Researcher: How does a binder grip a small hydrophobic patch ringed by charges of both signs? That is the problem at this site on the bacterial large ribosomal subunit protein uL24.

The target sequence is: MRKNHVKKGDIVEVISGKERGKRGKVLQVLTEEKKVLVEKLNMIKRHTKPSQVNQQGGILEREGKIHISNVLPVDPKTSKPSRVNRKKLEDGSSVRVTKKSGEILDTI

The starting minibinder, 74 residues long, is: GREEEFYRALREVAEEVRGDPVFRRLREGYESFEEMVEELFLLFQIWLYNRPEYRRDPRRAAEQFLRAIREANQ

The predicted pose of the binder on its target:
């Protein structure tokens, strides 16, 4: 069973590498590659030709991949990145909880 | 539904505490006050998930959340 400590929609902080200390929203988790795309982080440039989706072409910027080991979700109670544990709820489902403060990483 | 209600409450309280030294320092990590509030709102939604008692009073929830953020970043 493969477990990712981050999921789409999380706020994460980069904990190593050139983007260390920066935060952003997880746009996509690339499970097979163990990578994530984080909004406005690790921006890369691509030259594109005109197409139906980009009629002008030119230089496009988009988020480059970041390895999941380089990010941690932000704990809303402590305002710090935190490792997570899995917790089984009474209905049998599993949620991620922050290790330090026990916050369940979900939204209303 | 209620998401806009909570966002407005958070923004209102954030504006009221904007001059606080902790929030001024936090602001420096963003391109704008609006970007800071948007990121805080994502954290606020997670914080609210864990505290159902605050879901009936968006203003009080925003106050308590921002107080917690301030204390964590002293």
């Amino acid at each position: 069973m493969r477990k990712n400590h981050v999921k789409k929609g999380d706020i994460v902080e980069v904990i190593s590498g050139k983007e260390r200390g920066k935060r952003g929203k997880v746009l996509q988790v690339l499970t097979e590659e163990k990578k994530v795309l984080v909004e406005k982080l690790n921006m890369i440039k691509r030259h594109t030709k005109p197409s139906q989706v980009n009629q002008q072409g030119g230089i496009l910027e988009r988020e480059g991949k970041i390895h999941i080991s380089n990010v941690l979700p932000v704990d809303p109670k402590t305002s710090k990145p935190s490792r997570v544990n899995r917790k089984k709820l009474e209905d049998g489902s599993s949620v991620r909880v922050t290790k330090k403060s026990g916050e369940i990483l979900d939204t209303i | 539904g209620r998401e806009e209600e909570f966002y407005r409450a958070l923004r209102e309280v954030a504006e009221e505490v904007r001059g606080d030294p902790v929030f001024r320092r936090l602001r420096e990590g963003y391109e704008s006050f609006e970007e800071m509030v948007e990121e805080l709102f994502l954290l606020f939604q997670i914080w609210l998930y864990n505290r159902p008692e605050y879901r009936r009073d968006p203003r009080r929830a925003a106050e308590q959340f921002l107080r917690a953020i301030r204390e964590a970043n002293q």

Modeller: Every structure and binding outcome here is computed, not measured. The binder's third helix lays L42, L43, I46 and W47 across a patch formed by target I11, V74, P76 and L105. Around it sit the target's positive R23 and K77 and negative E103, while the binder's fourth helix reaches the target loop at T78 and S79. This design begins as the current lead.

Researcher: In the first round, what is the net effect of F6Q/N73S on binding?

Modeller: A large predicted loss. Binder F6, in the first helix, only grazes target I108, while N73 in the fourth hydrogen-bonds to target S79. Serine may be too short for that bond, and losing phenylalanine may loosen the binder's fold, but the variant has no reliable placement and the two effects cannot be separated.

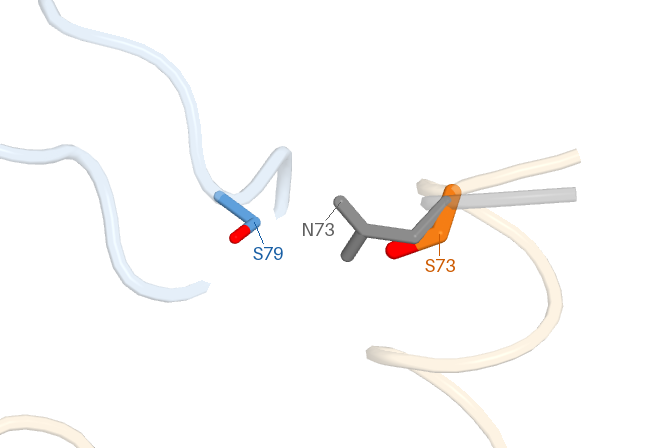
N73S beside target S79, overlaid on the earlier pose, with the old side chain gray, the new one orange and target residues blue. These views use one predicted model apiece and draw its polar contacts as dashes; the discussion ignores those that don't recur across predictions.

Researcher: How would you describe the impact of G29A/R51H?

Modeller: Negative, the prediction says. Binder G29, in the second helix, has no stable contact with the target. R51, in a binder loop, forms a salt bridge with target E103 while sitting near the like charge of K77. Histidine would probably give up that bridge, but the bound geometry is uncertain, and either substitution could be responsible.

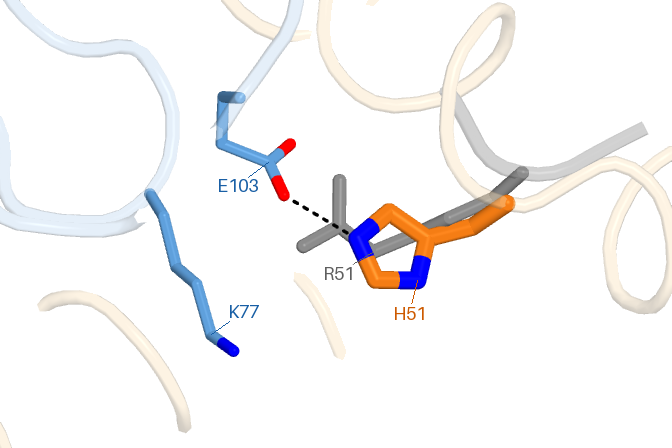
R51H with target K77 and E103.

Researcher: Does E39Y/N73S impair binding?

Modeller: Yes, predicted binding is impaired. Binder E39, in the third helix, rests against target I11 and R23, and N73 bonds to S79. No dependable pose shows what replaces those contacts. N73S has now appeared in two losing pairs, which is suggestive, though neither isolates it.

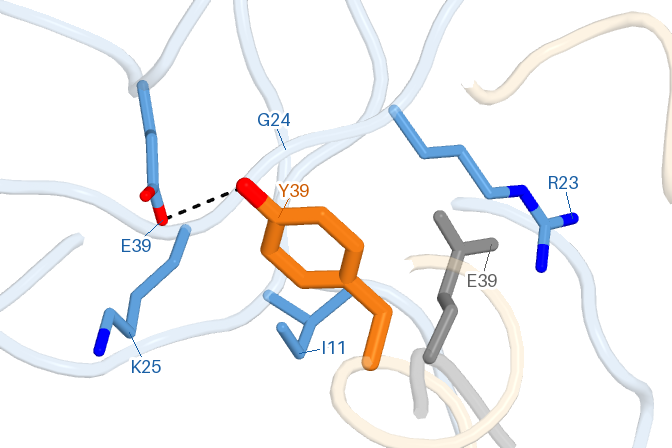
E39Y near target I11, R23 and K25.

Researcher: Does Y49R make the association less stable?

Modeller: Yes, the modelled association is less stable. Binder Y49, late in the third helix, lies against target I104, D106, T107 and I108. This design may need the broad ring to hold the target's tail, although where arginine would settle is unclear.

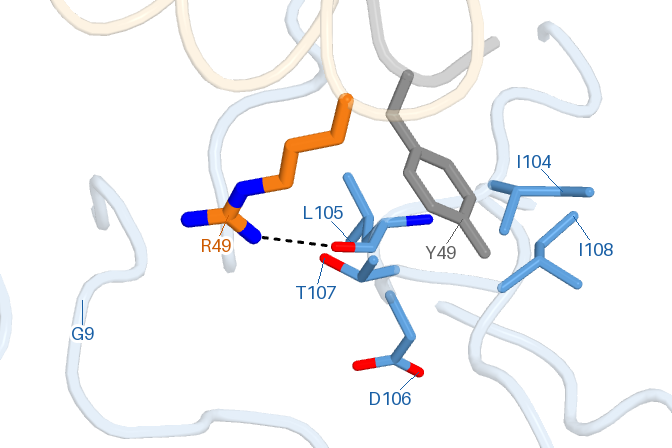
Y49R beside the target stretch from I104 to I108.

Researcher: Is N50D something I'd regret ordering?

Modeller: Probably; predicted binding gets far worse. Binder N50 ends the third helix, touching target E103 and I104 and hydrogen-bonding to E103 and the I104 backbone. The variant cannot be placed with confidence, but aspartate loses the amide's hydrogen-bond donor and puts a negative charge beside E103, a plausible double penalty.

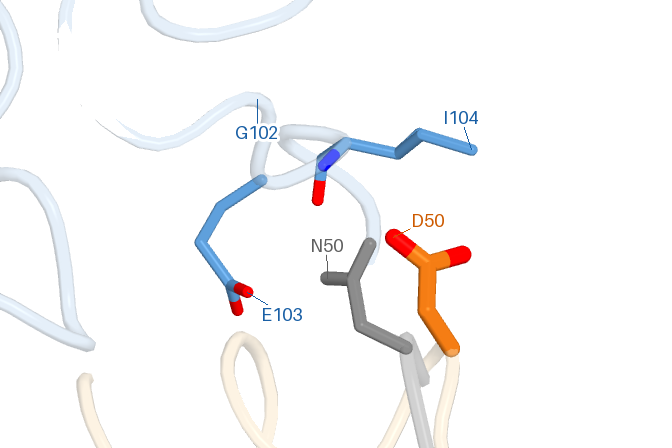
N50D overlaid on the earlier pose, with target G102, E103 and I104.

Researcher: What is the net effect of altering the current lead with L43A/Q45H?

Modeller: A large loss in computed binding. Both positions are in the binder's third helix: L43 nestles among target I11, V74 and P76, and Q45 touches T107. Alanine would likely leave the hydrophobic patch underfilled, though no convincing complex emerges and histidine may share the blame.

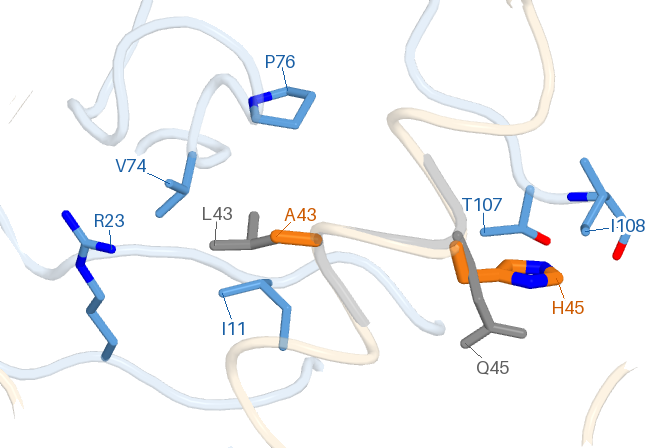
L43A/Q45H overlaid on the earlier pose, with target I11, V74, P76 and T107.

Researcher: What impact does E39K have?

Modeller: Most likely negligible, by the prediction, so the starting design remains the current lead. Binder K39 keeps the contact with target I11, trades R23 for G24, and forms a salt bridge with the target's own E39. The fourth helix gains contacts with target T78, S79 and K80, but binder E35 loses its bridge to target K40. The gains and losses may simply cancel.

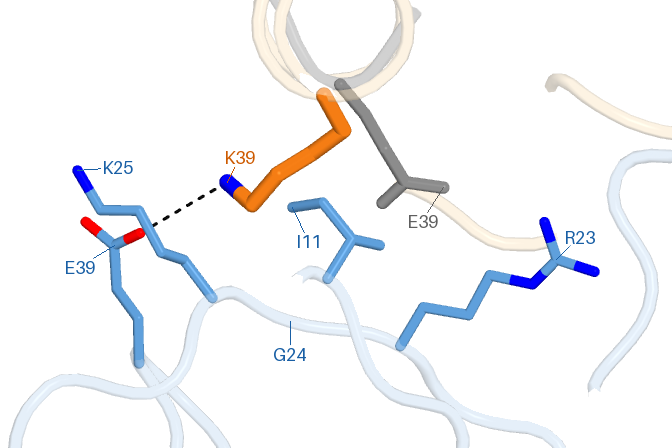
Binder E39K with target I11, R23, G24 and E39.

Researcher: Does I46V/R51E impair binding?

Modeller: Yes, severely, according to the model, which finds no trustworthy pose. Binder I46 sits on target P76 and L105, and the shorter valine may cover them less well. R51E turns a salt-bridge partner of target E103 into a like charge. Either could hurt.

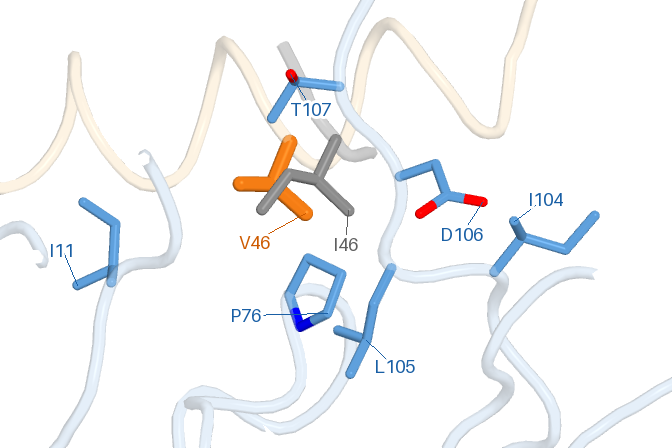
I46V near target I11, P76 and L105.

Researcher: Does R51M/A68R destabilize the association?

Modeller: Yes, it is predicted to be far less stable. Methionine cannot keep binder R51's bridge to target E103. Binder A68, in the fourth helix, just brushes target K77, so arginine there might be repelled. Both are inferences, since the variant's position on the target is unresolved.

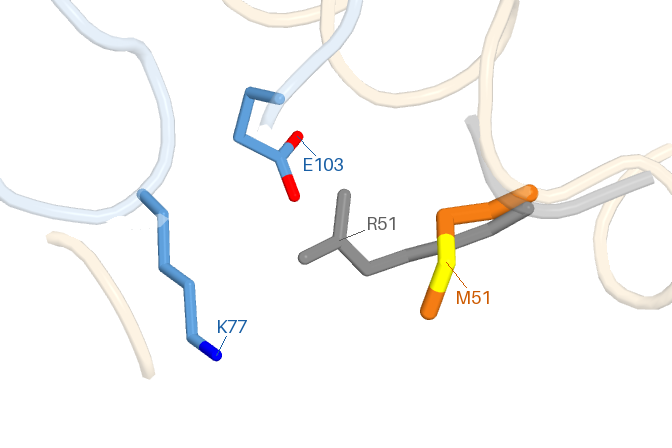
R51M overlaid on the earlier pose, with target K77 and E103.

Researcher: Would I regret ordering E39I?

Modeller: No, it improves predicted binding and becomes the current lead. Binder I39 leans on target R23 and no longer touches I11. Elsewhere, binder I69 meets target S79 and N73 bonds to the T78 backbone, while the bridge from E35 to target K40 goes. Isoleucine may suit the hydrocarbon stem of R23. Lysine produced similar changes elsewhere with no benefit, so those alone seem not to explain the gain.

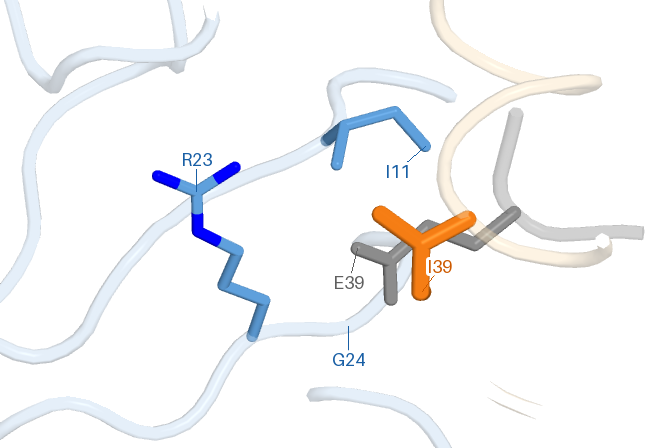
E39I with target I11, R23 and G24.

Researcher: What is the net effect of adding L43Q?

Modeller: No net effect is predicted, and leucine stays. Binder Q43 keeps target P76 but lets go of I11 and V74, while binder I46 picks up target T107 and W47 picks up K77. Those new contacts may compensate, and glutamine is close enough to leucine in size to fill some of its space.

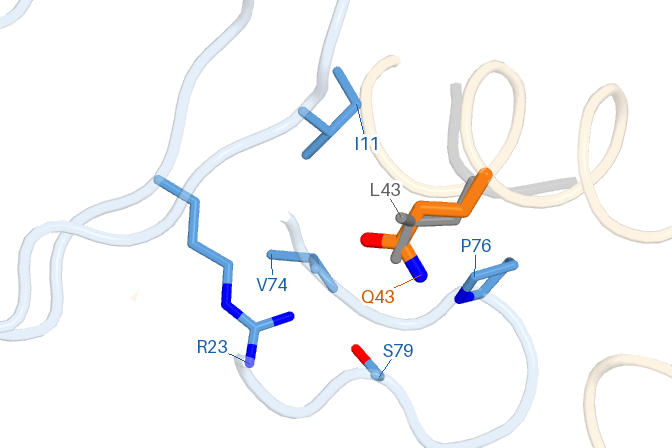
L43Q among target I11, V74 and P76.

Researcher: How would you describe the impact of E38D/Y49R?

Modeller: Positive, in the model, and both substitutions join E39I in the current lead. In the third helix, binder E38 only skims target K40, and D38 has no lasting contact. R49 exchanges tyrosine's broad packing for a hydrogen bond to the target L105 backbone. Binder W47 gains target K77 and N50 gains I108, while I46 loses L105 and N50 loses E103.

Y49R alone lowered predicted binding in the starting design, so its effect may depend on I39, D38 or both. The contacts don't show why.

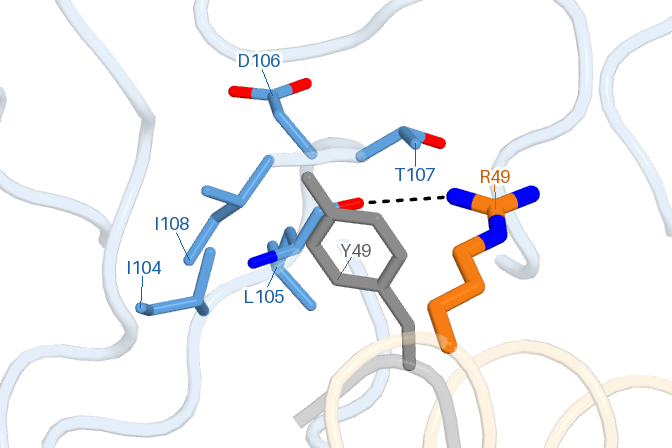
Y49R with target I104, L105, D106, T107 and I108.

Researcher: Is binding impaired by R51V/F65M?

Modeller: Yes, predicted binding drops sharply, with no clear docking arrangement. Valine removes binder R51's bridge to target E103 and offers no polar group in its place. Binder F65, in the fourth helix, hardly reaches target P76, but might support the binder's fold, so it could contribute too.

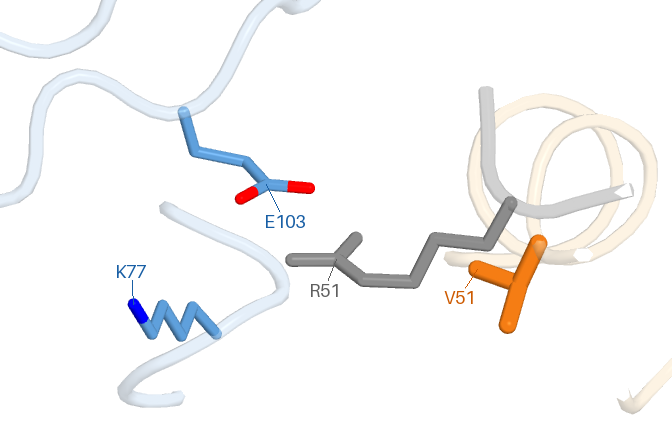
R51V overlaid on the earlier pose, with target K77 and E103.

Researcher: Does R51H/A68E make the association less stable?

Modeller: No, it is predicted to become more stable, and both substitutions enter the current lead. Binder H51 hydrogen-bonds to target E103, replacing the salt bridge and taking arginine's positive charge away from target K77. Where alanine scarcely met K77, binder E68 lies against it and forms a salt bridge. Binder I46 regains target L105, and N50 again touches E103 and bonds to the I104 backbone, while W47 releases K77 and N50 releases I108.

Better charge matching around K77 is a reasonable reading. Still, R51H lost when paired with G29A, and neither substitution here appears alone, so the credit belongs to the pair.

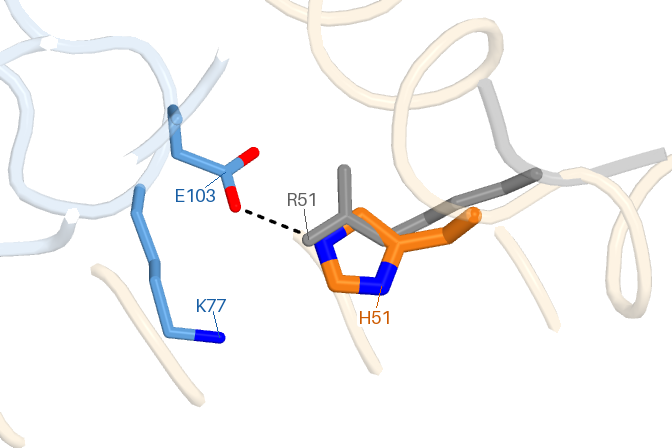
R51H beside target K77 and E103.

Researcher: What is the net effect of R49H/N73D in the next round?

Modeller: A large loss in expected binding. Binder H49 touches target T107 but lacks arginine's bond to the L105 backbone. D73 gives up asparagine's bond to the target T78 backbone and only grazes K80. Binder Y30 also loses a hydrogen bond to target R23, though I46 gains T107. The added packing seems a poor exchange for those hydrogen bonds.

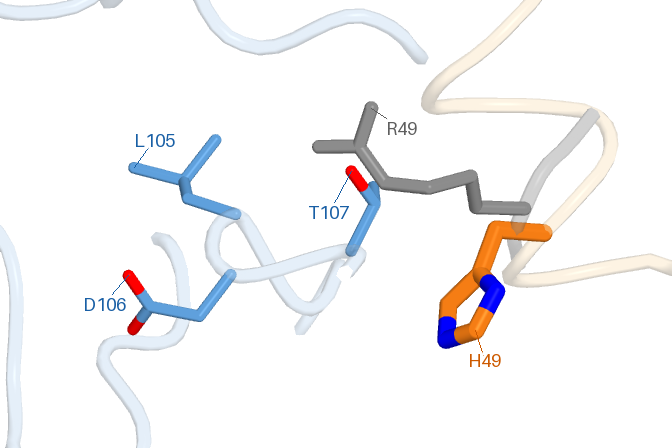
R49H with target L105, D106 and T107.

Researcher: And the impact of E68I?

Modeller: Strongly negative, as computed. Isoleucine cannot keep binder E68's salt bridge to target K77, and the variant finds no reliable binding mode. This single substitution shows that glutamate matters in the current lead, probably through its charge, although isoleucine's branched shape could also fit poorly.

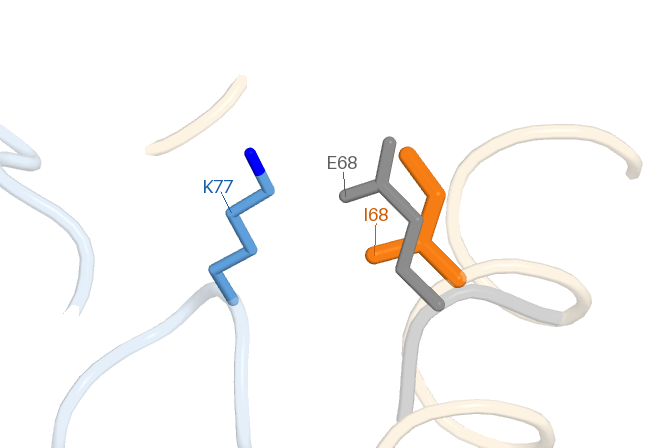
E68I beside target K77.

Researcher: Is L43Y one I'd regret ordering?

Modeller: Probably; modelled binding gets much worse. Binder L43 fits among target I11, V74 and P76, whereas the tyrosine variant has no well-defined placement. Since glutamine was tolerated in an earlier lead, the ring's bulk is a likelier problem than its polar hydroxyl.

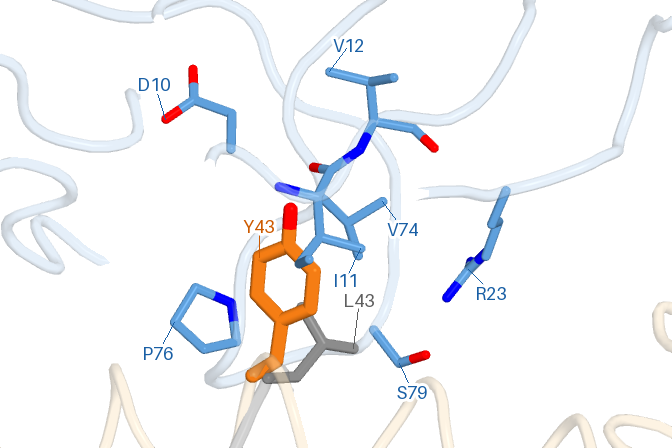
L43Y overlaid on the earlier pose, with target I11, V74 and P76.

Researcher: Which design comes out best overall?

Modeller: The one carrying E38D/E39I/Y49R/R51H/A68E. It is predicted to bind far better than the start, and its interface is modelled with confidence.

Its sequence is: GREEEFYRALREVAEEVRGDPVFRRLREGYESFEEMVDILFLLFQIWLRNHPEYRRDPRRAAEQFLREIREANQ

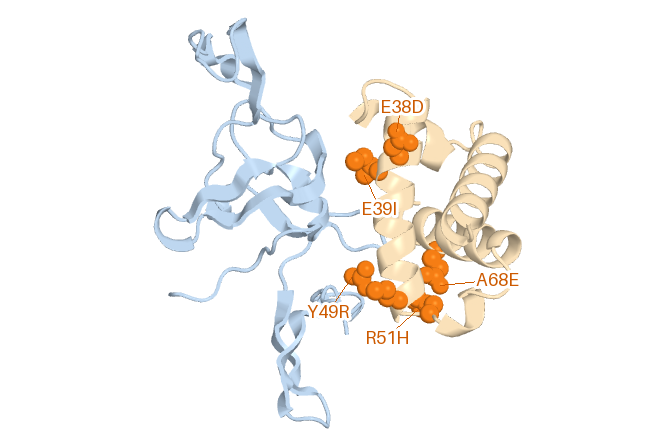
The final complex, with the target pale blue, the binder pale orange and the side chains that differ from the start as orange spheres.

Researcher: So what does this target want from a binder?

Modeller: The predictions favor a hydrophobic face on the third helix, with binder L42, L43, I46 and W47 covering target I11, V74, P76 and L105. Position 43 suits a medium-sized side chain, and isoleucine does best of those tried at 39, against target R23, which binder Y30 also hydrogen-bonds to.

Around that face, they favor matched polar partners: binder N50 for the target I104 backbone, R49 for the L105 backbone, H51 for E103 and an acidic E68 for K77. Binder I69, A72 and N73 hold the target loop from T78 to K80. R49 and H51 appear in both losing and winning designs, so they are best kept with their accompanying substitutions.

The predictions argue against tyrosine at binder position 43, aspartate at 50 and isoleucine at 68. Less directly, because the evidence comes from pairs, they also discourage shrinking 43 or 46, putting an acidic or nonpolar residue at 51, adding positive charge at 68 and replacing N73.